# Reworking an antibody against a DUF736 domain-containing protein

The target is a DUF736 domain-containing protein: MSAIGKFQSAGAEIVGEIYTIDIQLQNVRLVREENPANDDAPSHRIYAGRAEIGAAWTKASRENRPYLSLKLDDPSFKAPIFATLFQDEPGEYTLVWSRSRT

The starting antibody Fv is: VH: QVQLVESGGGVVRPGRSLRLSCAASGFTFSDYRINWVRQAPGKGLEWVAYISRSSNFIYYRDSVKGRFTISRDDSKNTLYLQMNSLRTEDTAVYYCARDRVEYSGLFDIIVGMDVWGLGTTVTVSS VL: DIVMTQSPLSLSVTPGEPASISCRSSQSLLDPNGKYTVDWYLQKPGHSPQLLIYLTSKRASGVPDRFSGSGSGTEYTLKISRVEAEDVGVYYCMQTVITSYTFGQGTKLEIK

Backbone model:
Amino acid sequence: MSAIGKFQSAGAEIVGEIYTIDIQLQNVRLVREENPANDDAPSHRIYAGRAEIGAAWTKASRENRPYLSLKLDDPSFKAPIFATLFQDEPGEYTLVWSRSRT
Amino acid sequence: QVQLVESGGGVVRPGRSLRLSCAASGFTFSDYRINWVRQAPGKGLEWVAYISRSSNFIYYRDSVKGRFTISRDDSKNTLYLQMNSLRTEDTAVYYCARDRVEYSGLFDIIVGMDVWGLGTTVTVSS
Amino acid sequence: DIVMTQSPLSLSVTPGEPASISCRSSQSLLDPNGKYTVDWYLQKPGHSPQLLIYLTSKRASGVPDRFSGSGSGTEYTLKISRVEAEDVGVYYCMQTVITSYTFGQGTKLEIK
């Protein structure tokens, strides 16, 4: 697993940065969806500036610890990026990625 | 018993430095985020700074940025505030205060400072 | 910075009567969990501040049930159902949703 981002609470939003070799984004914001259409809808939308670059879903670990599952997808990406956002300590979050086996 | 005790206050001239200490006992100091809060004579409460449990997140009020440095030594259960280039407007009682963590939501959040020290007085005057 | 504005700044209450203190924020105090977060403190004369209410409406340990908090958005209220002599001091609201953290200017409660 690789850490590809670092985030912190800023009011109702979670704000941070994403770093990969090809993608280096600042001021990435996770904005809570107030009126999701159903239980399968994203809990958050993800923005870089004015661009919506993805969505996140609330999930639970095997130990019942909540986390956000992120899908980052933008026309400039060659493929979607799937990553997990978990809380290191109150107000701090780490975005992690791992390569799936096929 | 859970306790915070500040020390290091005194009377100094403008432009000088002081280092405040806050000694913790009765709880696992390394598990908590800690603040400095000050109160000028006859005035209200003013948040100064905090340091996260890991020391990876440190924040200051704008009026002290670049002059004050918050730090912690978990092996000594002690919080510090190094105050440089002191001004008359820094005159206050300085409290350390332990943050409470709320675990009932999706994310753990900071709500309330549940343990306060007795304060240490800093006077900056010519 | 979020400005926290308390009203009234001074309050004189007959023992046994209710008291109400309001706190208005310059912007919403919504947190990442979708909750409104305001803390209330009492500073008794000659003492350090003590936590009364956290998360807008939850009483801190040892706080009598005559203290209650409510609010949402930008408007919050602390109520004391029946004021007692031990309740004298200065009451502060506080926000911890956006750094720099900020207090209201305080409300002094006295017994008449």
């Amino acid at each position: 697993m690789s850490a590809i981002g670092k985030f912190q609470s800023a009011g109702a939003e979670i704000v941070g940065e994403i770093y990969t070799i090809d993608i280096q984004l600042q001021n990435v914001r996770l904005v809570r969806e107030e009126n999701p259409a159903n239980d399968d809808a994203p809990s958050h939308r993800i923005y870089a500036g004015r661009a919506e670059i993805g969505a996140a879903w609330t999930k639970a670990s095997r130990e019942n610890r909540p986390y956000l599952s992120l899908k980052l997808d933008d026309p400039s990406f060659k493929a979607p990026i799937f990553a997990t956002l978990f809380q290191d300590e109150p107000g701090e979050y780490t975005l992690v990625w791992s390569r799936s086996r096929t | 018993q859970v306790q915070l005790v500040e020390s290091g206050g005194g009377v100094v001239r403008p432009g000088r430095s002081l280092r405040l200490s806050c000694a913790a006992s009765g709880f696992t100091f390394s598990d908590y985020r800690i603040n400095w809060v000050r109160q000028a004579p006859g005035k209200g409460l003013e948040w100064v700074a905090y340091i996260s449990r890991s020391s990876n997140f440190i924040y200051y009020r704008d009026s002290v940025k670049g002059r004050f440095t918050i730090s912690r030594d978990d092996s000594k259960n002690t919080l510090y505030l190094q105050m440089n280039s002191l001004r008359t407007e820094d005159t206050a009682v300085y409290y350390c205060a332990r943050d409470r963590v709320e675990y009932s939501g999706l994310f753990d959040i900071i709500v309330g400072m549940d343990v306060w020290g007795l304060g240490t007085t800093v006077t900056v005057s010519s | 910075d979020i400005v926290m504005t308390q009203s009234p700044l001074s309050l004189s209450v007959t023992p046994g009567e209710p008291a109400s203190i309001s706190c208005r924020s310059s912007q919403s105090l919504l947190d990442p969990n979708g909750k409104y977060t305001v803390d209330w403190y009492l500073q008794k004369p000659g003492h350090s501040p003590q936590l009364l209410i956290y998360l807008t409406s939850k009483r801190a340990s040892g706080v009598p049930d005559r203290f209650s908090g409510s609010g949402s958005g930008t408007e919050y209220t602390l109520k004391i159902s029946r004021v007692e002599a031990e309740d004298v001091g200065v009451y502060y609201c506080m926000q911890t949703v956006i750094t720099s953290y900020t207090f209201g200017q305080g409300t002094k409660l006295e017994i008449k």

All structures and binding changes here are computed predictions for each variant, not measurements.

## The heavy chain's third loop

The first design, H:I110→G in CDR-H3, is predicted to bind far worse than the starting antibody, our initial baseline. (H: and L: mark the heavy and light chains, each numbered sequentially; target residues have no prefix.) The isoleucine rests against target P90, while the glycine cannot be placed with confidence. Removing the side chain probably costs both a nonpolar contact and some loop stiffness, so H:I110 stays.

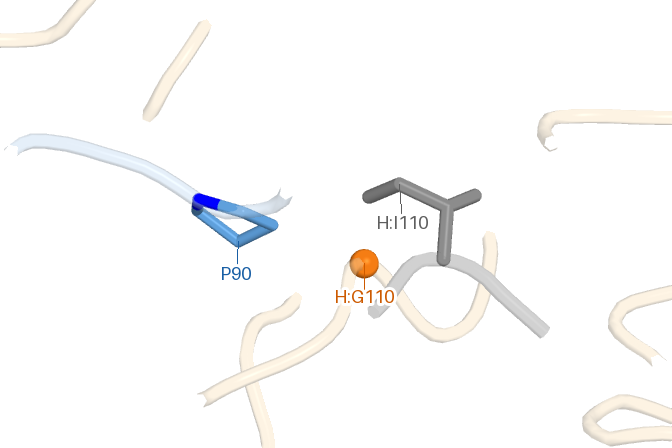
H:I110→G beside target P90, with the old side chain in gray, the new residue in orange and the target in blue. The close-ups each come from a single predicted structure, whose polar contacts are dashed; the discussion ignores those that don't recur across predictions.

In the same loop, H:F107→I is computed to be unfavorable. The phenylalanine lies against a hydrophobic group of target residues, I14, L68 and Y93, whereas isoleucine only grazes Q87 and Y93. Neighboring H:L106 also loses contact with T58. Being nonpolar is apparently not enough here without the reach and broad face of a ring. The baseline is unchanged.

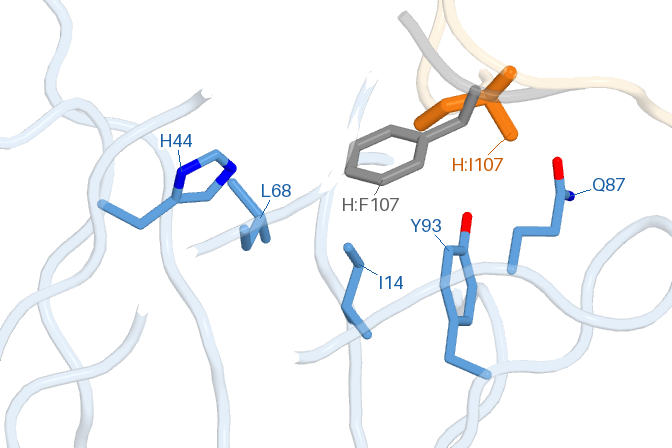
H:F107→I with target residues I14, H44, L68, Q87 and Y93.

## The light chain and the turn at G11

With L:I98→Q in CDR-L3, computed binding stays about the same. Isoleucine touches target G11, and glutamine leans on adjacent A10 instead, while L:T99 picks up a hydrogen bond to Q8. The position seems able to accept a polar side chain, but with no clear gain the replacement is not kept.

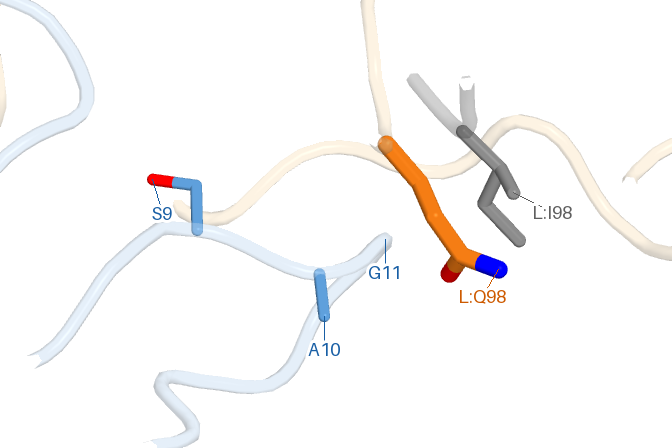
L:I98→Q next to target S9, A10 and G11.

L:P32→I in CDR-L1 is predicted to boost binding greatly. Proline contacts only target S9. Isoleucine lies along A12, E13 and I14, and its backbone forms a hydrogen bond with the backbone of G11. Proline lacks an amide hydrogen and restricts the chain's shape, so replacing it plausibly lets the loop settle against this turn. Elsewhere, H:F107 gains contacts with P66 and Q87, although H:R53 loses its salt bridge to E89. This design becomes the baseline.

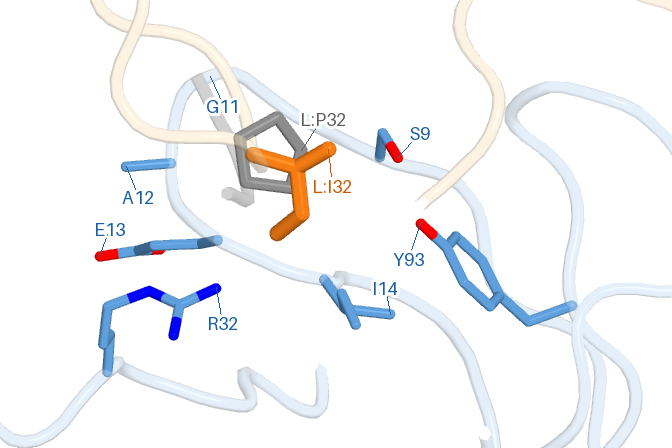
L:P32→I with target S9, G11, A12, E13 and I14.

On that background, L:I98→N sends computed binding down. The isoleucine, which now sits against A10, gives way to an asparagine that hydrogen-bonds to the backbone of G11. Across the interface, H:R33 loses a salt bridge to E92 and H:D108 loses a backbone hydrogen bond to G91. Glutamine is tolerated here on the earlier baseline, so the trouble may be asparagine's smaller packing surface more than its polarity. Isoleucine remains.

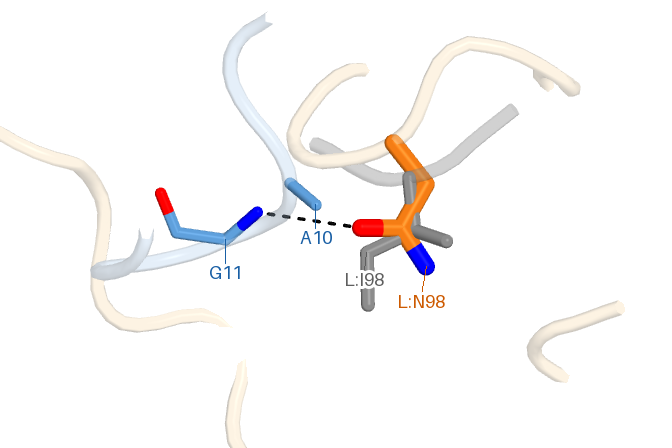
L:I98→N beside target A10 and G11.

## The acidic pair E89 and E92

H:S52→K in CDR-H2 is predicted to diminish binding. Serine makes a hydrogen bond to target E89. Lysine stretches along E89 and E92, bonds to the backbone of P90 and forms a salt bridge with E92. That looks attractive in isolation, but H:R33 and H:Y50 both lose their own bonds to E92. The lysine seems to displace partners that already serve this glutamate, and the baseline keeps its serine.

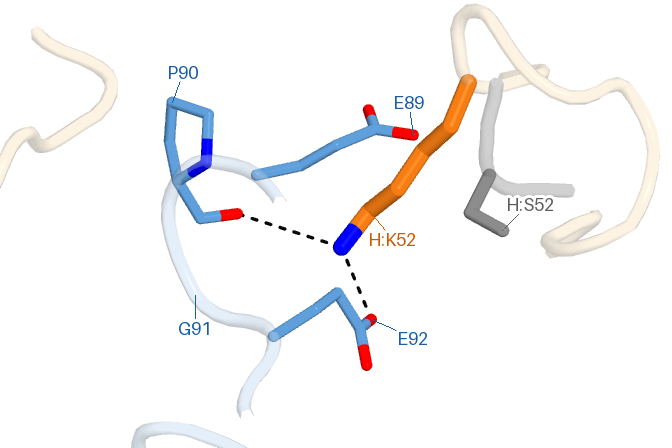
H:S52→K among target E89, P90, G91 and E92.

The design carrying H:R33→N in CDR-H1 is predicted to bind worse. Arginine pairs its positive charge with E92, while the short, neutral asparagine merely brushes E89 and P90. The hydrogen bond from H:Y50 to E92 also disappears, though H:Y59 gains one. Length and charge probably both matter at this position, so arginine is retained.

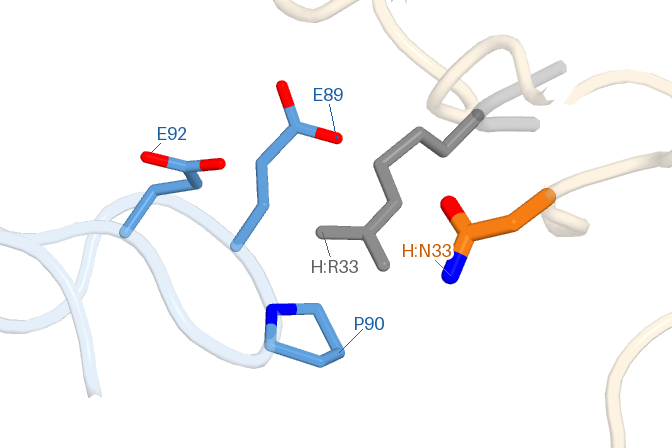
H:R33→N with target E89, P90 and E92.

## Along CDR-L1 and CDR-H2

L:D31→N in CDR-L1 is computed to be neutral. Aspartate and asparagine have nearly the same shape, and each makes only glancing contact with target G11 and A12. The negative charge therefore appears to matter little. The baseline stays as it is.

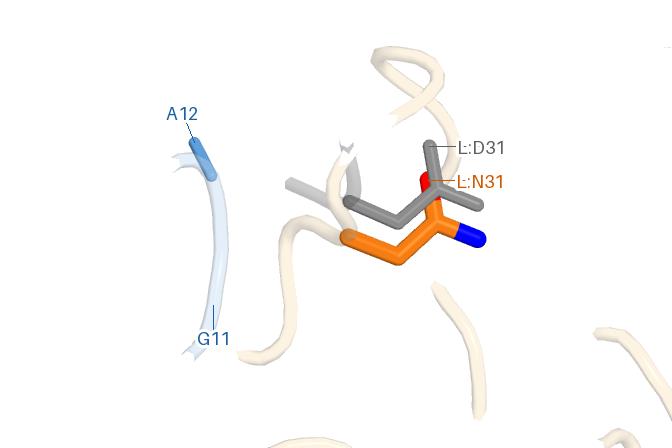
L:D31→N near target G11 and A12.

In CDR-H2, H:N56→H leaves predicted binding essentially unchanged. Both residues hydrogen-bond to target K6 through their backbone, which likely explains why the side chain can be exchanged at little cost. The histidine is not carried forward.

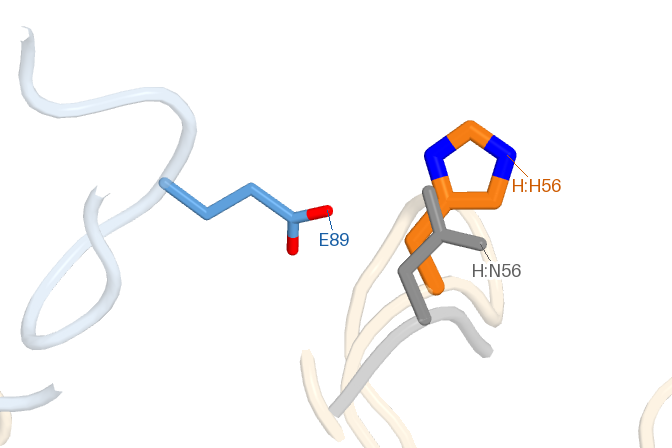
H:N56→H, shown with target E89.

Computed binding goes down with H:S54→I, in the same loop. Serine holds E89 with hydrogen bonds from both its backbone and its hydroxyl. Isoleucine has no hydroxyl and hardly meets the glutamate, and H:S52 loses its hydrogen bond to E89 as well. A bulky nonpolar group seems to disrupt a small polar cradle for the carboxylate, so serine stays.

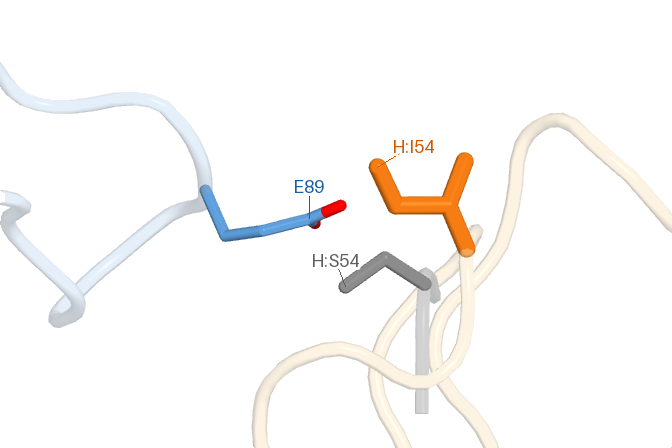
H:S54→I beside target E89.

## The light chain along Q8 to I14

L:I32→M in CDR-L1 is computed to be unfavorable. Methionine preserves the backbone bond to G11 and the contacts with A12 and I14, but it trades E13 for Y93, and L:L30 no longer nestles against A12. A flexible, unbranched side chain may brace this loop less well than isoleucine, which remains in the baseline.

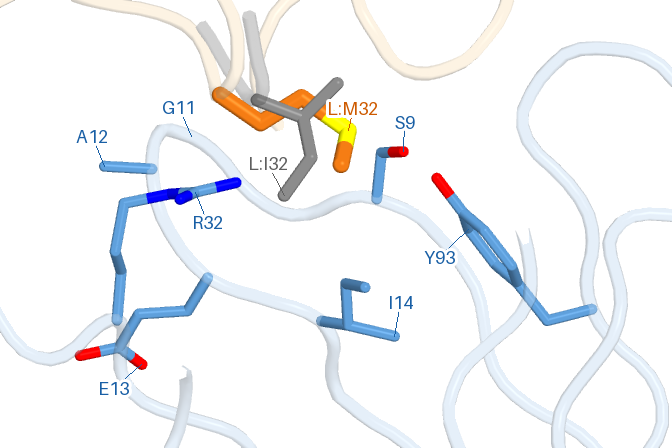
L:I32→M with target G11, A12, E13, I14 and Y93.

In CDR-L3, L:T99→H is predicted to diminish binding. Threonine hydrogen-bonds to target Q8, whereas histidine finds no lasting partner. Several heavy-chain links also go, including H:R33 to E92 and H:S52 to E89. Histidine can form hydrogen bonds too, but its ring probably cannot take up the position of the small hydroxyl. The replacement is dropped.

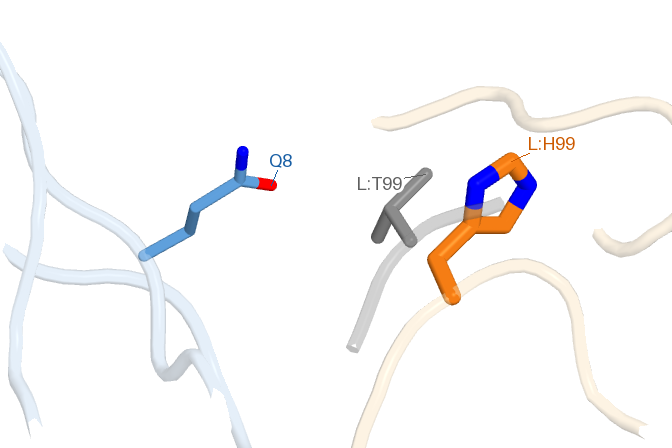
L:T99→H next to target Q8.

The design with L:I32→V is predicted to bind about as well as the baseline. Valine keeps the backbone bond to G11 and the contact with I14. It gives up A12 and E13 but adds a backbone hydrogen bond to target R32. Valine and isoleucine both branch at the beta carbon, unlike methionine or proline, which suggests that this compact shape counts for more than length. Isoleucine is kept.

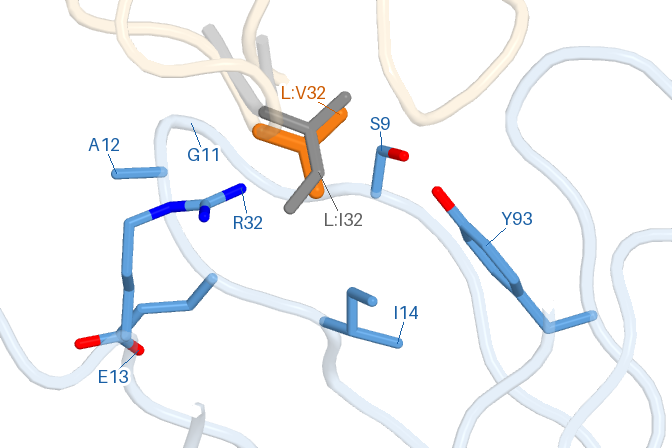
L:I32→V with target G11, A12, E13, I14 and R32.

One position earlier, L:D31→F lowers computed binding. Where aspartate only skims G11 and A12, phenylalanine presses against S9 and G11, and in the heavy chain H:D108 loses its backbone bond to G91. The local contacts do not explain the decline, though the ring might nudge the antibody's overall fit. Aspartate stays.

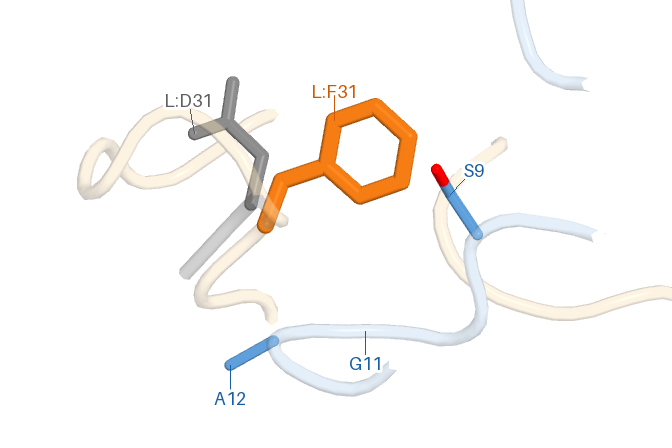
L:D31→F beside target S9, G11 and A12.

## Aromatic residues of the heavy chain

H:F57→H in CDR-H2 makes little difference to computed binding. Phenylalanine touches target K6, E92 and Y93. Histidine retains the E92 contact and adds a hydrogen bond to D88, so on this rather polar surface a new bond may offset the lost packing. The baseline keeps phenylalanine.

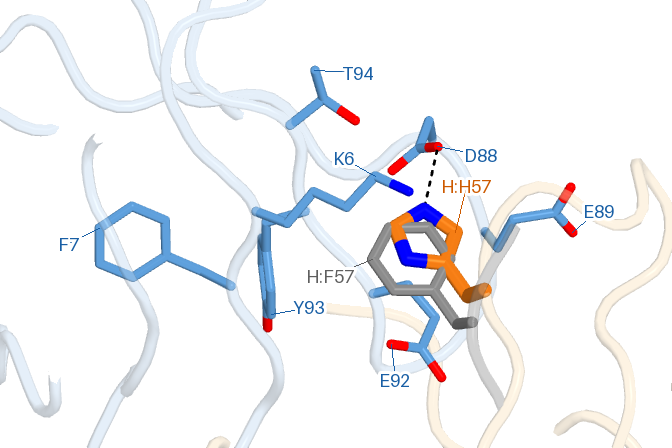
H:F57→H with target K6, D88, E92 and Y93.

H:F107→W in CDR-H3 is computed to be favorable. In the baseline, phenylalanine contacts P66, Q87 and Y93. Tryptophan keeps these and extends to Y67 and L68. Together with the poorer prediction for isoleucine, this suggests that the patch rewards a broad aromatic surface. The replacement is carried forward.

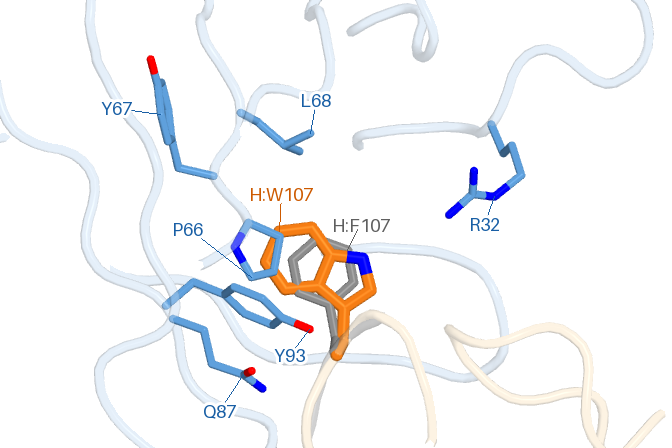
H:F107→W among target P66, Y67, L68, Q87 and Y93.

## What this target wants from a binder

The best design overall is L:P32→I/H:F107→W, which is predicted to bind far better than the starting antibody, with a confidently modelled interface.

Its sequence is: VH: QVQLVESGGGVVRPGRSLRLSCAASGFTFSDYRINWVRQAPGKGLEWVAYISRSSNFIYYRDSVKGRFTISRDDSKNTLYLQMNSLRTEDTAVYYCARDRVEYSGLWDIIVGMDVWGLGTTVTVSS VL: DIVMTQSPLSLSVTPGEPASISCRSSQSLLDINGKYTVDWYLQKPGHSPQLLIYLTSKRASGVPDRFSGSGSGTEYTLKISRVEAEDVGVYYCMQTVITSYTFGQGTKLEIK

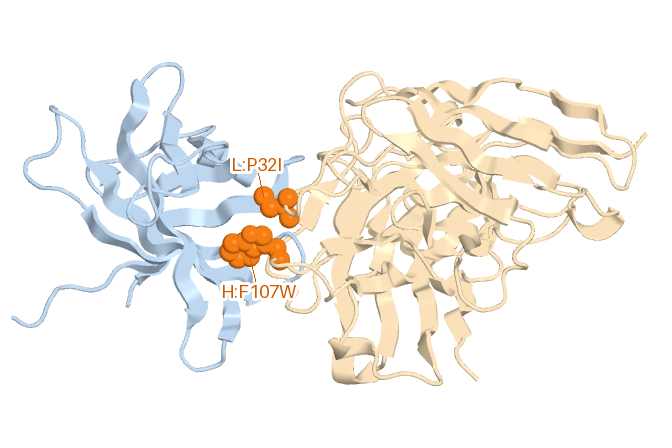
The whole final complex, with the target in pale blue, the antibody in pale orange and the side chains that differ from the start as orange spheres.

The predictions favor well-shaped nonpolar side chains at three positions. At L:32, a beta-branched residue, isoleucine or valine, meets target I14 while its backbone pairs with G11. At H:107, a large aromatic ring covers the patch around P66, L68 and Y93, with tryptophan the best of those tried. At H:110, isoleucine against P90 is strongly preferred to glycine.

They also favor keeping the polar network intact: a long, positive arginine at H:33 for E92, small serines at H:52 and H:54 for E89, and threonine at L:99 for Q8. There is more freedom at L:31, L:98, H:56 and H:57, where asparagine, glutamine, histidine and histidine respectively leave computed binding about level.

The replacements to avoid, by these predictions, are those that shrink H:107 or H:110, put proline or methionine at L:32, or put asparagine at H:33 or L:98. The bulkier residues tried at H:52, H:54, L:31 and L:99 also fare poorly. As lysine at H:52 suggests, a residue can gain contacts of its own and still cost more by disturbing those of its neighbors.